The target was the cyclic-phosphate processing Receiver domain-containing protein from Bacillota.

Target sequence: MKIWLDDIRPAPEGYVWCKSVNIAKRTIESAEEPIVLIDCDHDLGDYAYDGGDGIKLLDWLVENERFYPIRLHTMNPVGRENMLRMIRRYW

Starting minibinder: QSLREQFEAIERAAEEFRGDEEVAEDLRRKIGNIRRMLEIYRGGPEEPEEVIREFFGFAMERIEEEAAQ

The two are predicted to dock like this:
């Protein structure tokens, strides 16, 4: 399973589209396949009410010791750097 | 060079690391996380392989940064 976290840009072919962090958490917890990639935006717009910005998914992954391959597709340079800092520190 | 061969080279570099104990523990953790990624991946789509190779880079950055101090 490949996960695409983005509130607006649709998932590429072969990805499961999650519009919010809480949806992504539930998708990961209910997955019947191994998770081989999570590709994240940072800014989730109106869907940030449902679990926060994309960095909150990384927080949850660290707390639950779920260290999947992560790629970032965010266009927000500050958000990208903050998420990369977490990945370098904890993965 | 295969994904497994690159990983084995990084494992050896981490085992040969003779620096700060906190860094050594961090490297051990990073190597363990990468090993689990490789166990799950099993030669599926090419995108996860490319991303896993980036995590090799993060581990090597840690080793190289400590060597520069």
């Amino acid at each position: 399973m490949k996960i695409w976290l983005d509130d607006i840009r649709p998932a590429p072919e072969g990805y499961v589209w999650c519009k919010s962090v809480n949806i992504a958490k539930r998708t990961i917890e209910s997955a019947e396949e191994p998770i081989v990639l999570i590709d994240c935006d940072h800014d989730l717009g109106d869907y940030a009410y449902d679990g926060g910005d994309g960095i909150k998914l990384l927080d949850w992954l660290v707390e639950n010791e779920r260290f999947y391959p992560i790629r970032l597709h965010t266009m927000n340079p500050v958000g990208r750097e903050n998420m990369l800092r977490m990945i370098r520190r904890y993965w | 060079q295969s994904l497994r061969e690159q990983f084995e080279a990084i494992e050896r570099a981490a085992e040969e690391f003779r620096g700060d104990e906190e860094v050594a523990e961090d490297l051990r953790r990073k190597i363990g996380n990468i090993r689990r990624m490789l166990e799950i991946y099993r030669g599926g789509p090419e995108e996860p392989e490319e991303v896993i190779r980036e995590f090799f880079g993060f581990a090597m950055e840690r080793i190289e940064e400590e060597a520069a101090q």

All structures and binding effects described here were computed, not measured.

The first variant combined I40A, I52L and F55T. The binder's Ile40 had rested on target Pro34, Ile52 on Pro69, and Phe55 across Pro69, Ile70, Ile87 and Trp91. Predicted affinity decreased, leaving the start as the running best. Leu52 kept its contact and Thr55 hydrogen-bonded to the target's Ile70 backbone, but packing on Pro34 and Ile87 faded, perhaps explaining the loss.

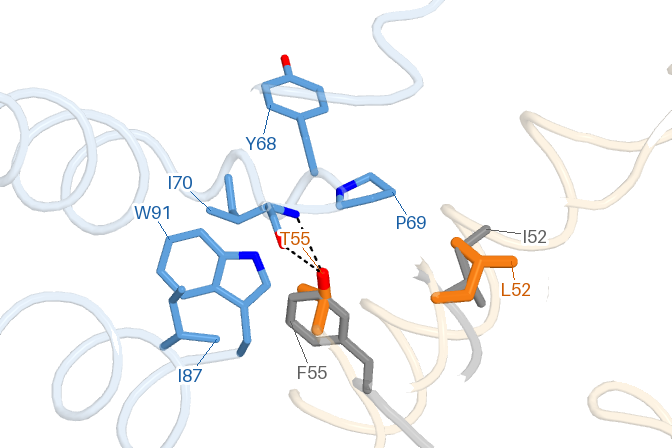
F55T and I52L (old side chains gray, new orange) beside target Pro69, Ile70, Ile87 and Trp91 (blue). Only one of the repeated predictions is pictured each time, with dashes for its possible hydrogen bonds; the text follows the consensus of the predictions, so the two can differ.

Next came K30E, I40P, P45V and F55I. Binder Lys30 had hydrogen-bonded to the backbone of target Arg88 and Trp91, while the loop's Pro45 grazed target Lys2. The set was predicted to be strongly deleterious. No reliable complex emerged; charge reversal at position 30 and a proline in helix 2 were plausible causes.

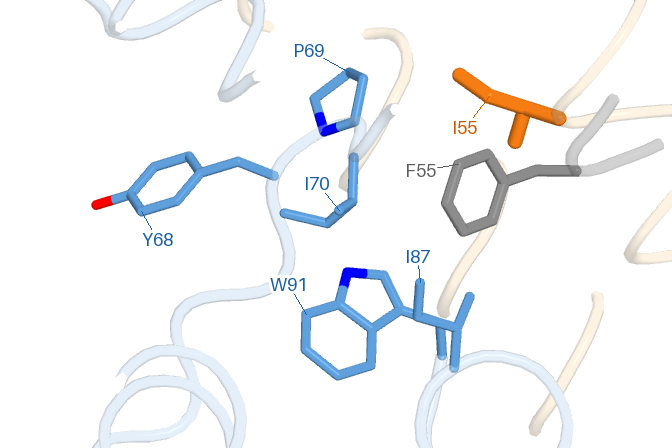
F55I, laid onto the earlier pose, near target Pro69, Ile87 and Trp91.

K30N, E47N and F55I revisited two of those sites and replaced binder Glu47, which had formed salt bridges with target Lys2 and Arg71 and a hydrogen bond with Tyr15. Predicted affinity decreased sharply. The binder could not be placed confidently, possibly because several anchors changed together.

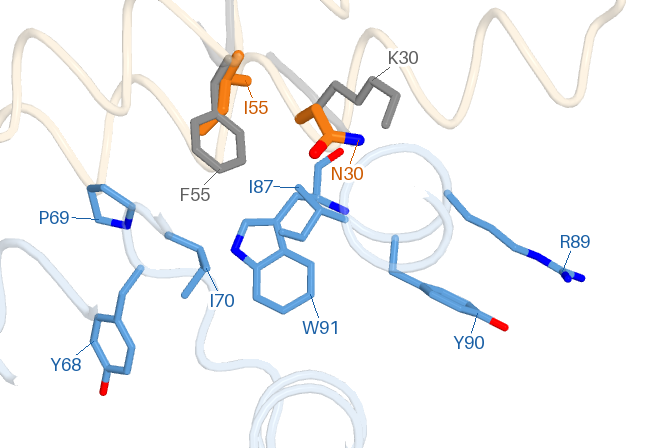
F55I and K30N, overlaid on the earlier pose, near target Pro69, Tyr90 and Trp91.

K30R was joined by N33S and E61K. Binder Asn33 had leaned on target Phe67, and Glu61 had paired with target Arg88. The swaps were predicted to diminish binding greatly. With no dependable pose, repulsion between the new Lys61 and that arginine remained only a guess.

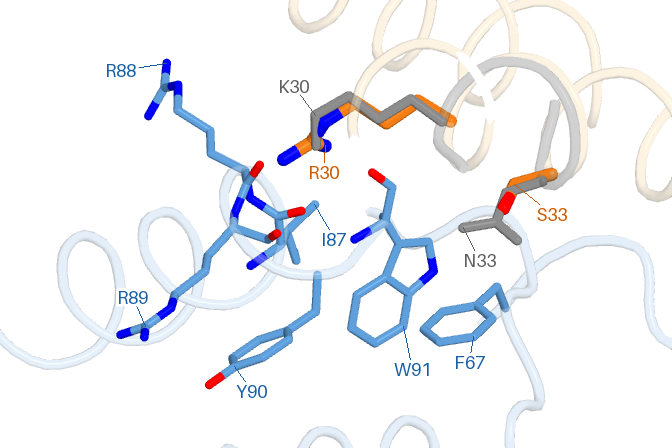
K30R and N33S, placed on the earlier pose, with target Phe67, Arg88 and Trp91.

I40A and F55T returned alongside P45D, beside target Lys2, and V51A, whose valine in helix 3 had contacted target Leu37, Pro69, Ile70 and Arg71. This variant was predicted to be beneficial and became the running best. Asp45 formed a salt bridge with target Lys2, Ala51 kept only Pro69, and Thr55 only Trp91. Binder Arg29 and Lys30 gained hydrogen bonds to the target backbone around Tyr90, though the bond to Arg88 disappeared. The new charge pair may have helped, and smaller side chains may have let the helices settle, but no swap was isolated.

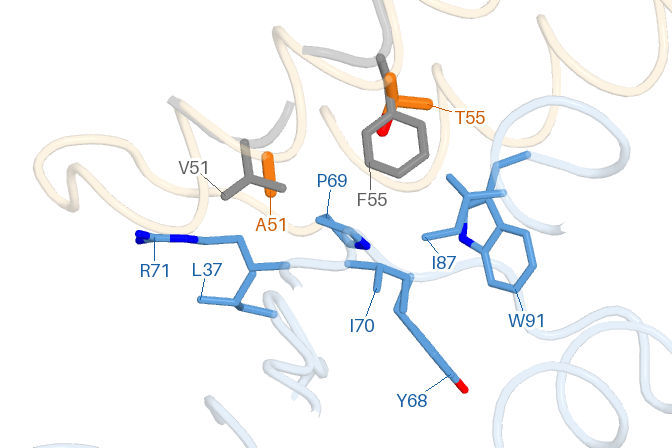
V51A and F55T facing target Leu37, Pro69, Arg71 and Trp91.

On that background came D26E, E47Q and F58D. Binder Asp26 had brushed target Arg89, Glu47 had engaged Lys2 and Arg71, and Phe58 had covered Ile87 and Arg88. Predicted affinity decreased steeply. Gln47 lacked the salt bridge, Asp58 hardly reached the target, and Lys30 lost several contacts. Putting a carboxylate near the hydrophobic target Ile87 probably contributed.

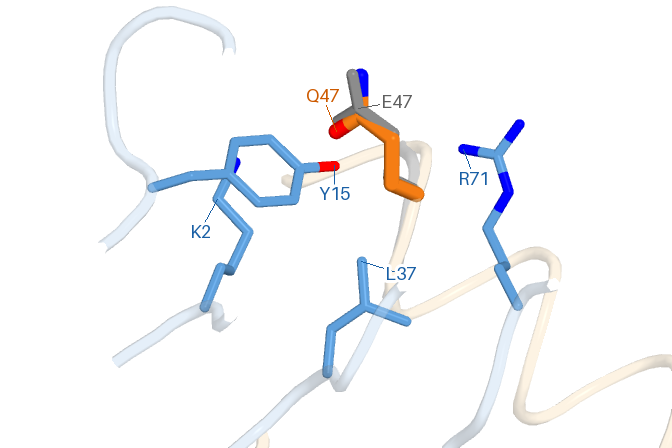
E47Q among target Lys2, Tyr15, Leu37 and Arg71.

Another variant carried N33M, A40F, P48F and A51Q. The old residues had respectively touched target Phe67; Pro34 and Val36, faintly; Lys2, Val36 and Leu37; and Pro69. It was predicted to be highly deleterious. The binder shifted, Met33 spread onto target Tyr68, Pro69 and Trp91, and Gln51 bonded to the backbone of Ile70 and Leu72. However, hydrogen bonds to target Arg89 and Tyr90 vanished, suggesting that added bulk had displaced more useful contacts.

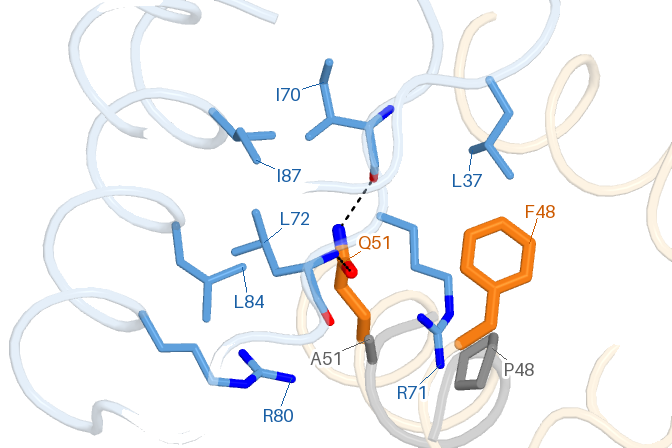
A51Q and P48F near target Ile70, Arg71 and Leu72, with the old binder laid onto the new pose.

E15R, P48A and A59V followed. Of the replaced residues, only Pro48 had steady contacts, with target Lys2, Val36 and Leu37. Predicted affinity increased, and all three swaps entered the running best. Ala48 retained only target Val36, Val59 skimmed Trp91, and Arg15 made no lasting contact. The contacts did not explain the gain, although alanine may have suited helix 3 better.

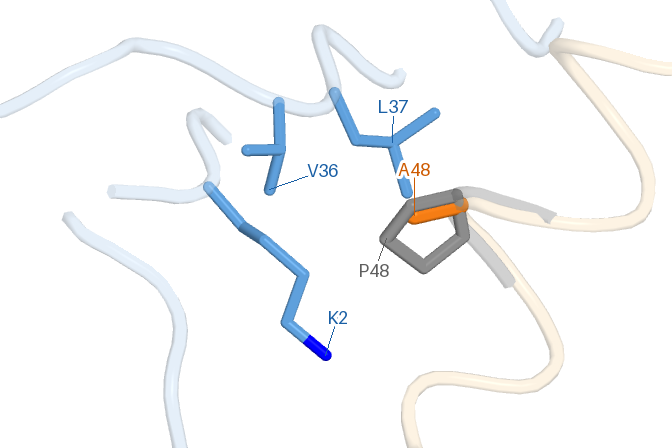
P48A next to target Lys2, Val36 and Leu37.

N33V, A51E and I52Y altered the asparagine against target Phe67 and two residues against Pro69. They were predicted to diminish binding severely. No trustworthy arrangement was found, perhaps because charge and bulk fitted poorly around that nonpolar proline.

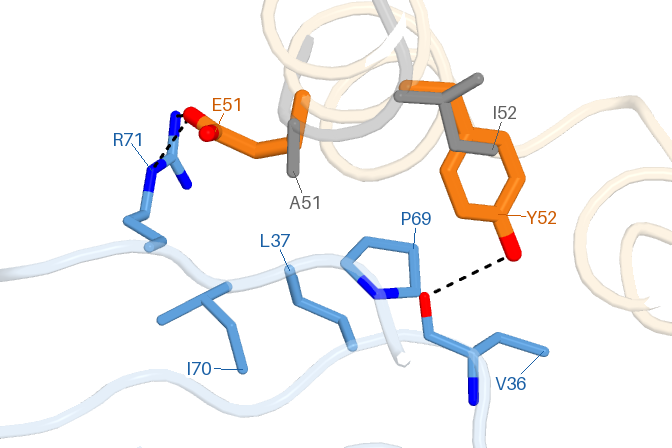
A51E and I52Y with target Val36, Leu37 and Pro69.

M37F, A51L, I52W and E54Y came next. Binder Met37 had spanned target Phe67, Tyr68 and Pro69, Ala51 and Ile52 had met Pro69, and Glu54 had grazed Ile70. A large decrease in affinity was predicted. Leu51 reached more of the target, but Phe37 exchanged target Phe67 and Tyr68 for Val36, and Asp45 stopped packing against Lys2. Crowding around target Pro69 was a possible cause.

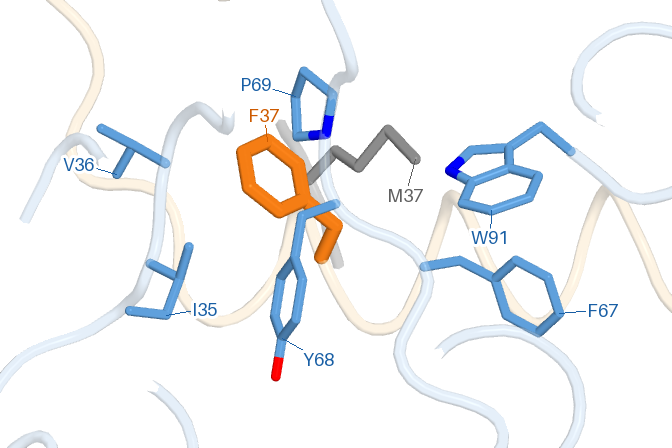
M37F amid target Val36, Phe67, Tyr68 and Pro69.

The next swaps were K30N, A40L, E54S and F58L. Binder Lys30 had held target Arg89, Tyr90 and Trp91, and Phe58 had lain on Ile87 and Arg88; the other two made only glancing contact. The combination was predicted to be strongly deleterious. Asn30 kept the backbone hydrogen bonds but lost packing on target Tyr90, while Leu58 retained its partners. Smaller side chains at 30 and 58 may have buried less surface, though the contacts hardly explained so large a loss.

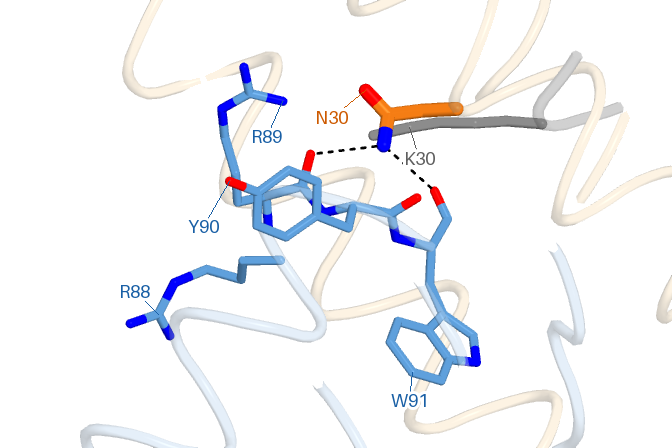
K30N beside target Arg89, Tyr90 and Trp91.

E25A, A40V and F56I changed two residues without steady contacts and the alanine skimming target Pro34 and Val36. The predicted effect was neutral, so the running best stood. Val40 settled on target Pro34 while Ala48 lost Val36, possibly an even trade.

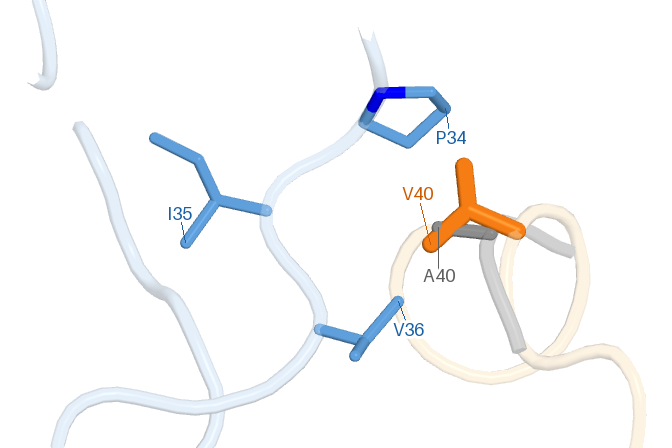
A40V near target Pro34, Ile35 and Val36.

A40I, D45P and A51V restored starting residues, accompanied by T55N. Binder Asp45 had paired with target Lys2, Ala51 had touched Pro69, and Thr55 Trp91. Predicted affinity decreased. Ile40 and Val51 recovered their original contacts, but the salt bridge disappeared, Asn55 scarcely reached target Trp91, and Met37 left Phe67 and Tyr68. These losses apparently outweighed the restored packing.

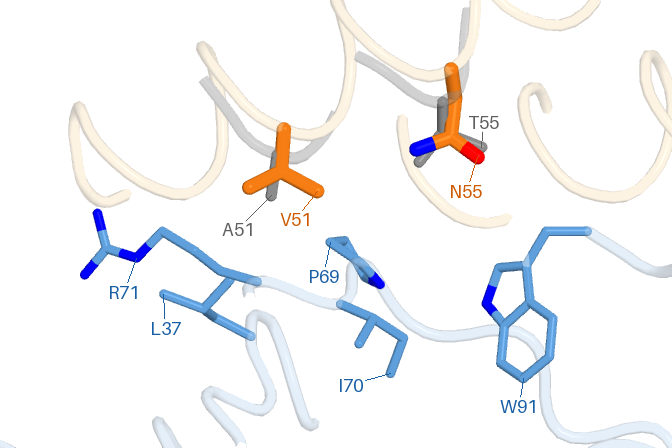
A51V and T55N opposite target Leu37, Pro69 and Trp91.

A40V reappeared with G43E and I52L. The loop's Gly43 had no steady partner, while Ile52 had rested on target Pro69. Predicted affinity was essentially unchanged, and the swaps were not kept. Val40 met target Pro34 and Val36 and Leu52 held Pro69, but reduced packing by binder Asp45 and Ala48 may have cancelled any gain.

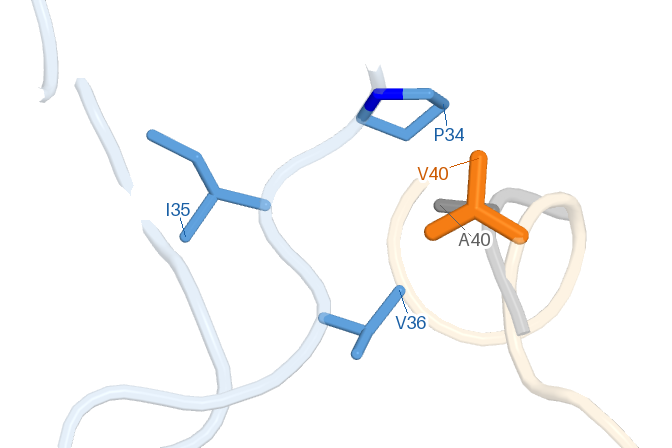
A40V alongside target Pro34 and Val36.

Y41F, E47Q, E50D and E61Y were tried together. Binder Glu47 had lain against target Arg71, while Tyr41, Glu50 and Glu61 had only brushed target Val36, Arg71 and Arg88, respectively. The variant was predicted to be neutral and was set aside. The new residues made faint contacts at most, suggesting that these positions contributed little in this background.

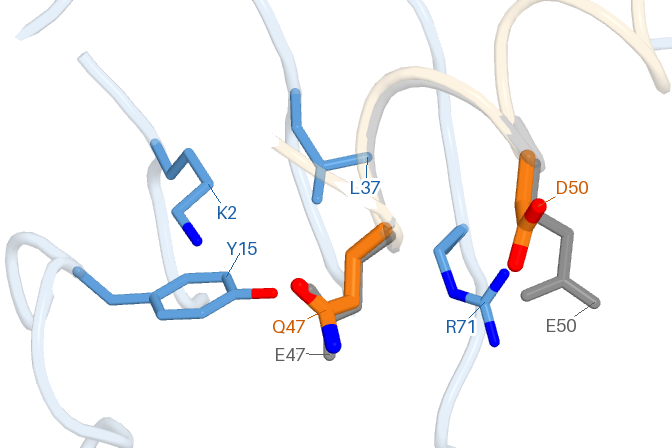
E47Q and E50D near target Lys2, Tyr15 and Arg71.

I34L, at a site without steady contact, was combined with A40V near target Pro34 and I52L at Pro69. Predicted binding stayed about level, and the running best was retained. Val40 gained packing on target Pro34 as Leu52 eased away from Pro69, changes that may have offset each other.

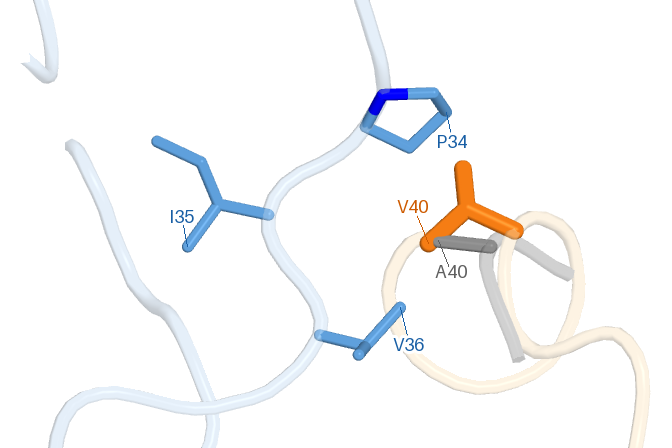
A40V with target Pro34, Ile35 and Val36.

The overall best carried E15R, I40A, P45D, P48A, V51A, F55T and A59V. Its interface was modelled with confidence, and its predicted binding was far better than that of the start.

Final sequence: QSLREQFEAIERAAREFRGDEEVAEDLRRKIGNIRRMLEAYRGGDEEAEEAIRETFGFVMERIEEEAAQ

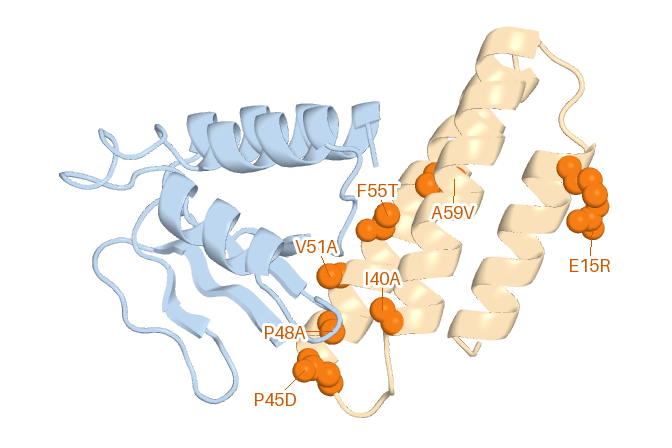
The final complex, with the target pale blue, the binder pale orange and side chains differing from the start as orange spheres.

The predictions favored a binder with Lys30 hydrogen-bonding to the backbone of target Arg89 and Trp91, aromatic Phe58 on target Ile87 and Arg88, and acidic Asp45 paired with target Lys2. Between these anchors they favored modest side chains: Asn33, Met37 and Ile52 along the target stretch from Phe67 to Pro69, alanines at 48 and 51 against target Val36 and Pro69, and Thr55 on target Trp91. Valine at binder position 40, leucine at 52 and, in the final background, glutamine at 47 appeared tolerable.

They disfavored combinations that replaced binder Lys30 or Phe58, or put bulk or charge against target Pro69, even when new contacts formed. Because swaps always came in groups, each of these preferences remained an inference.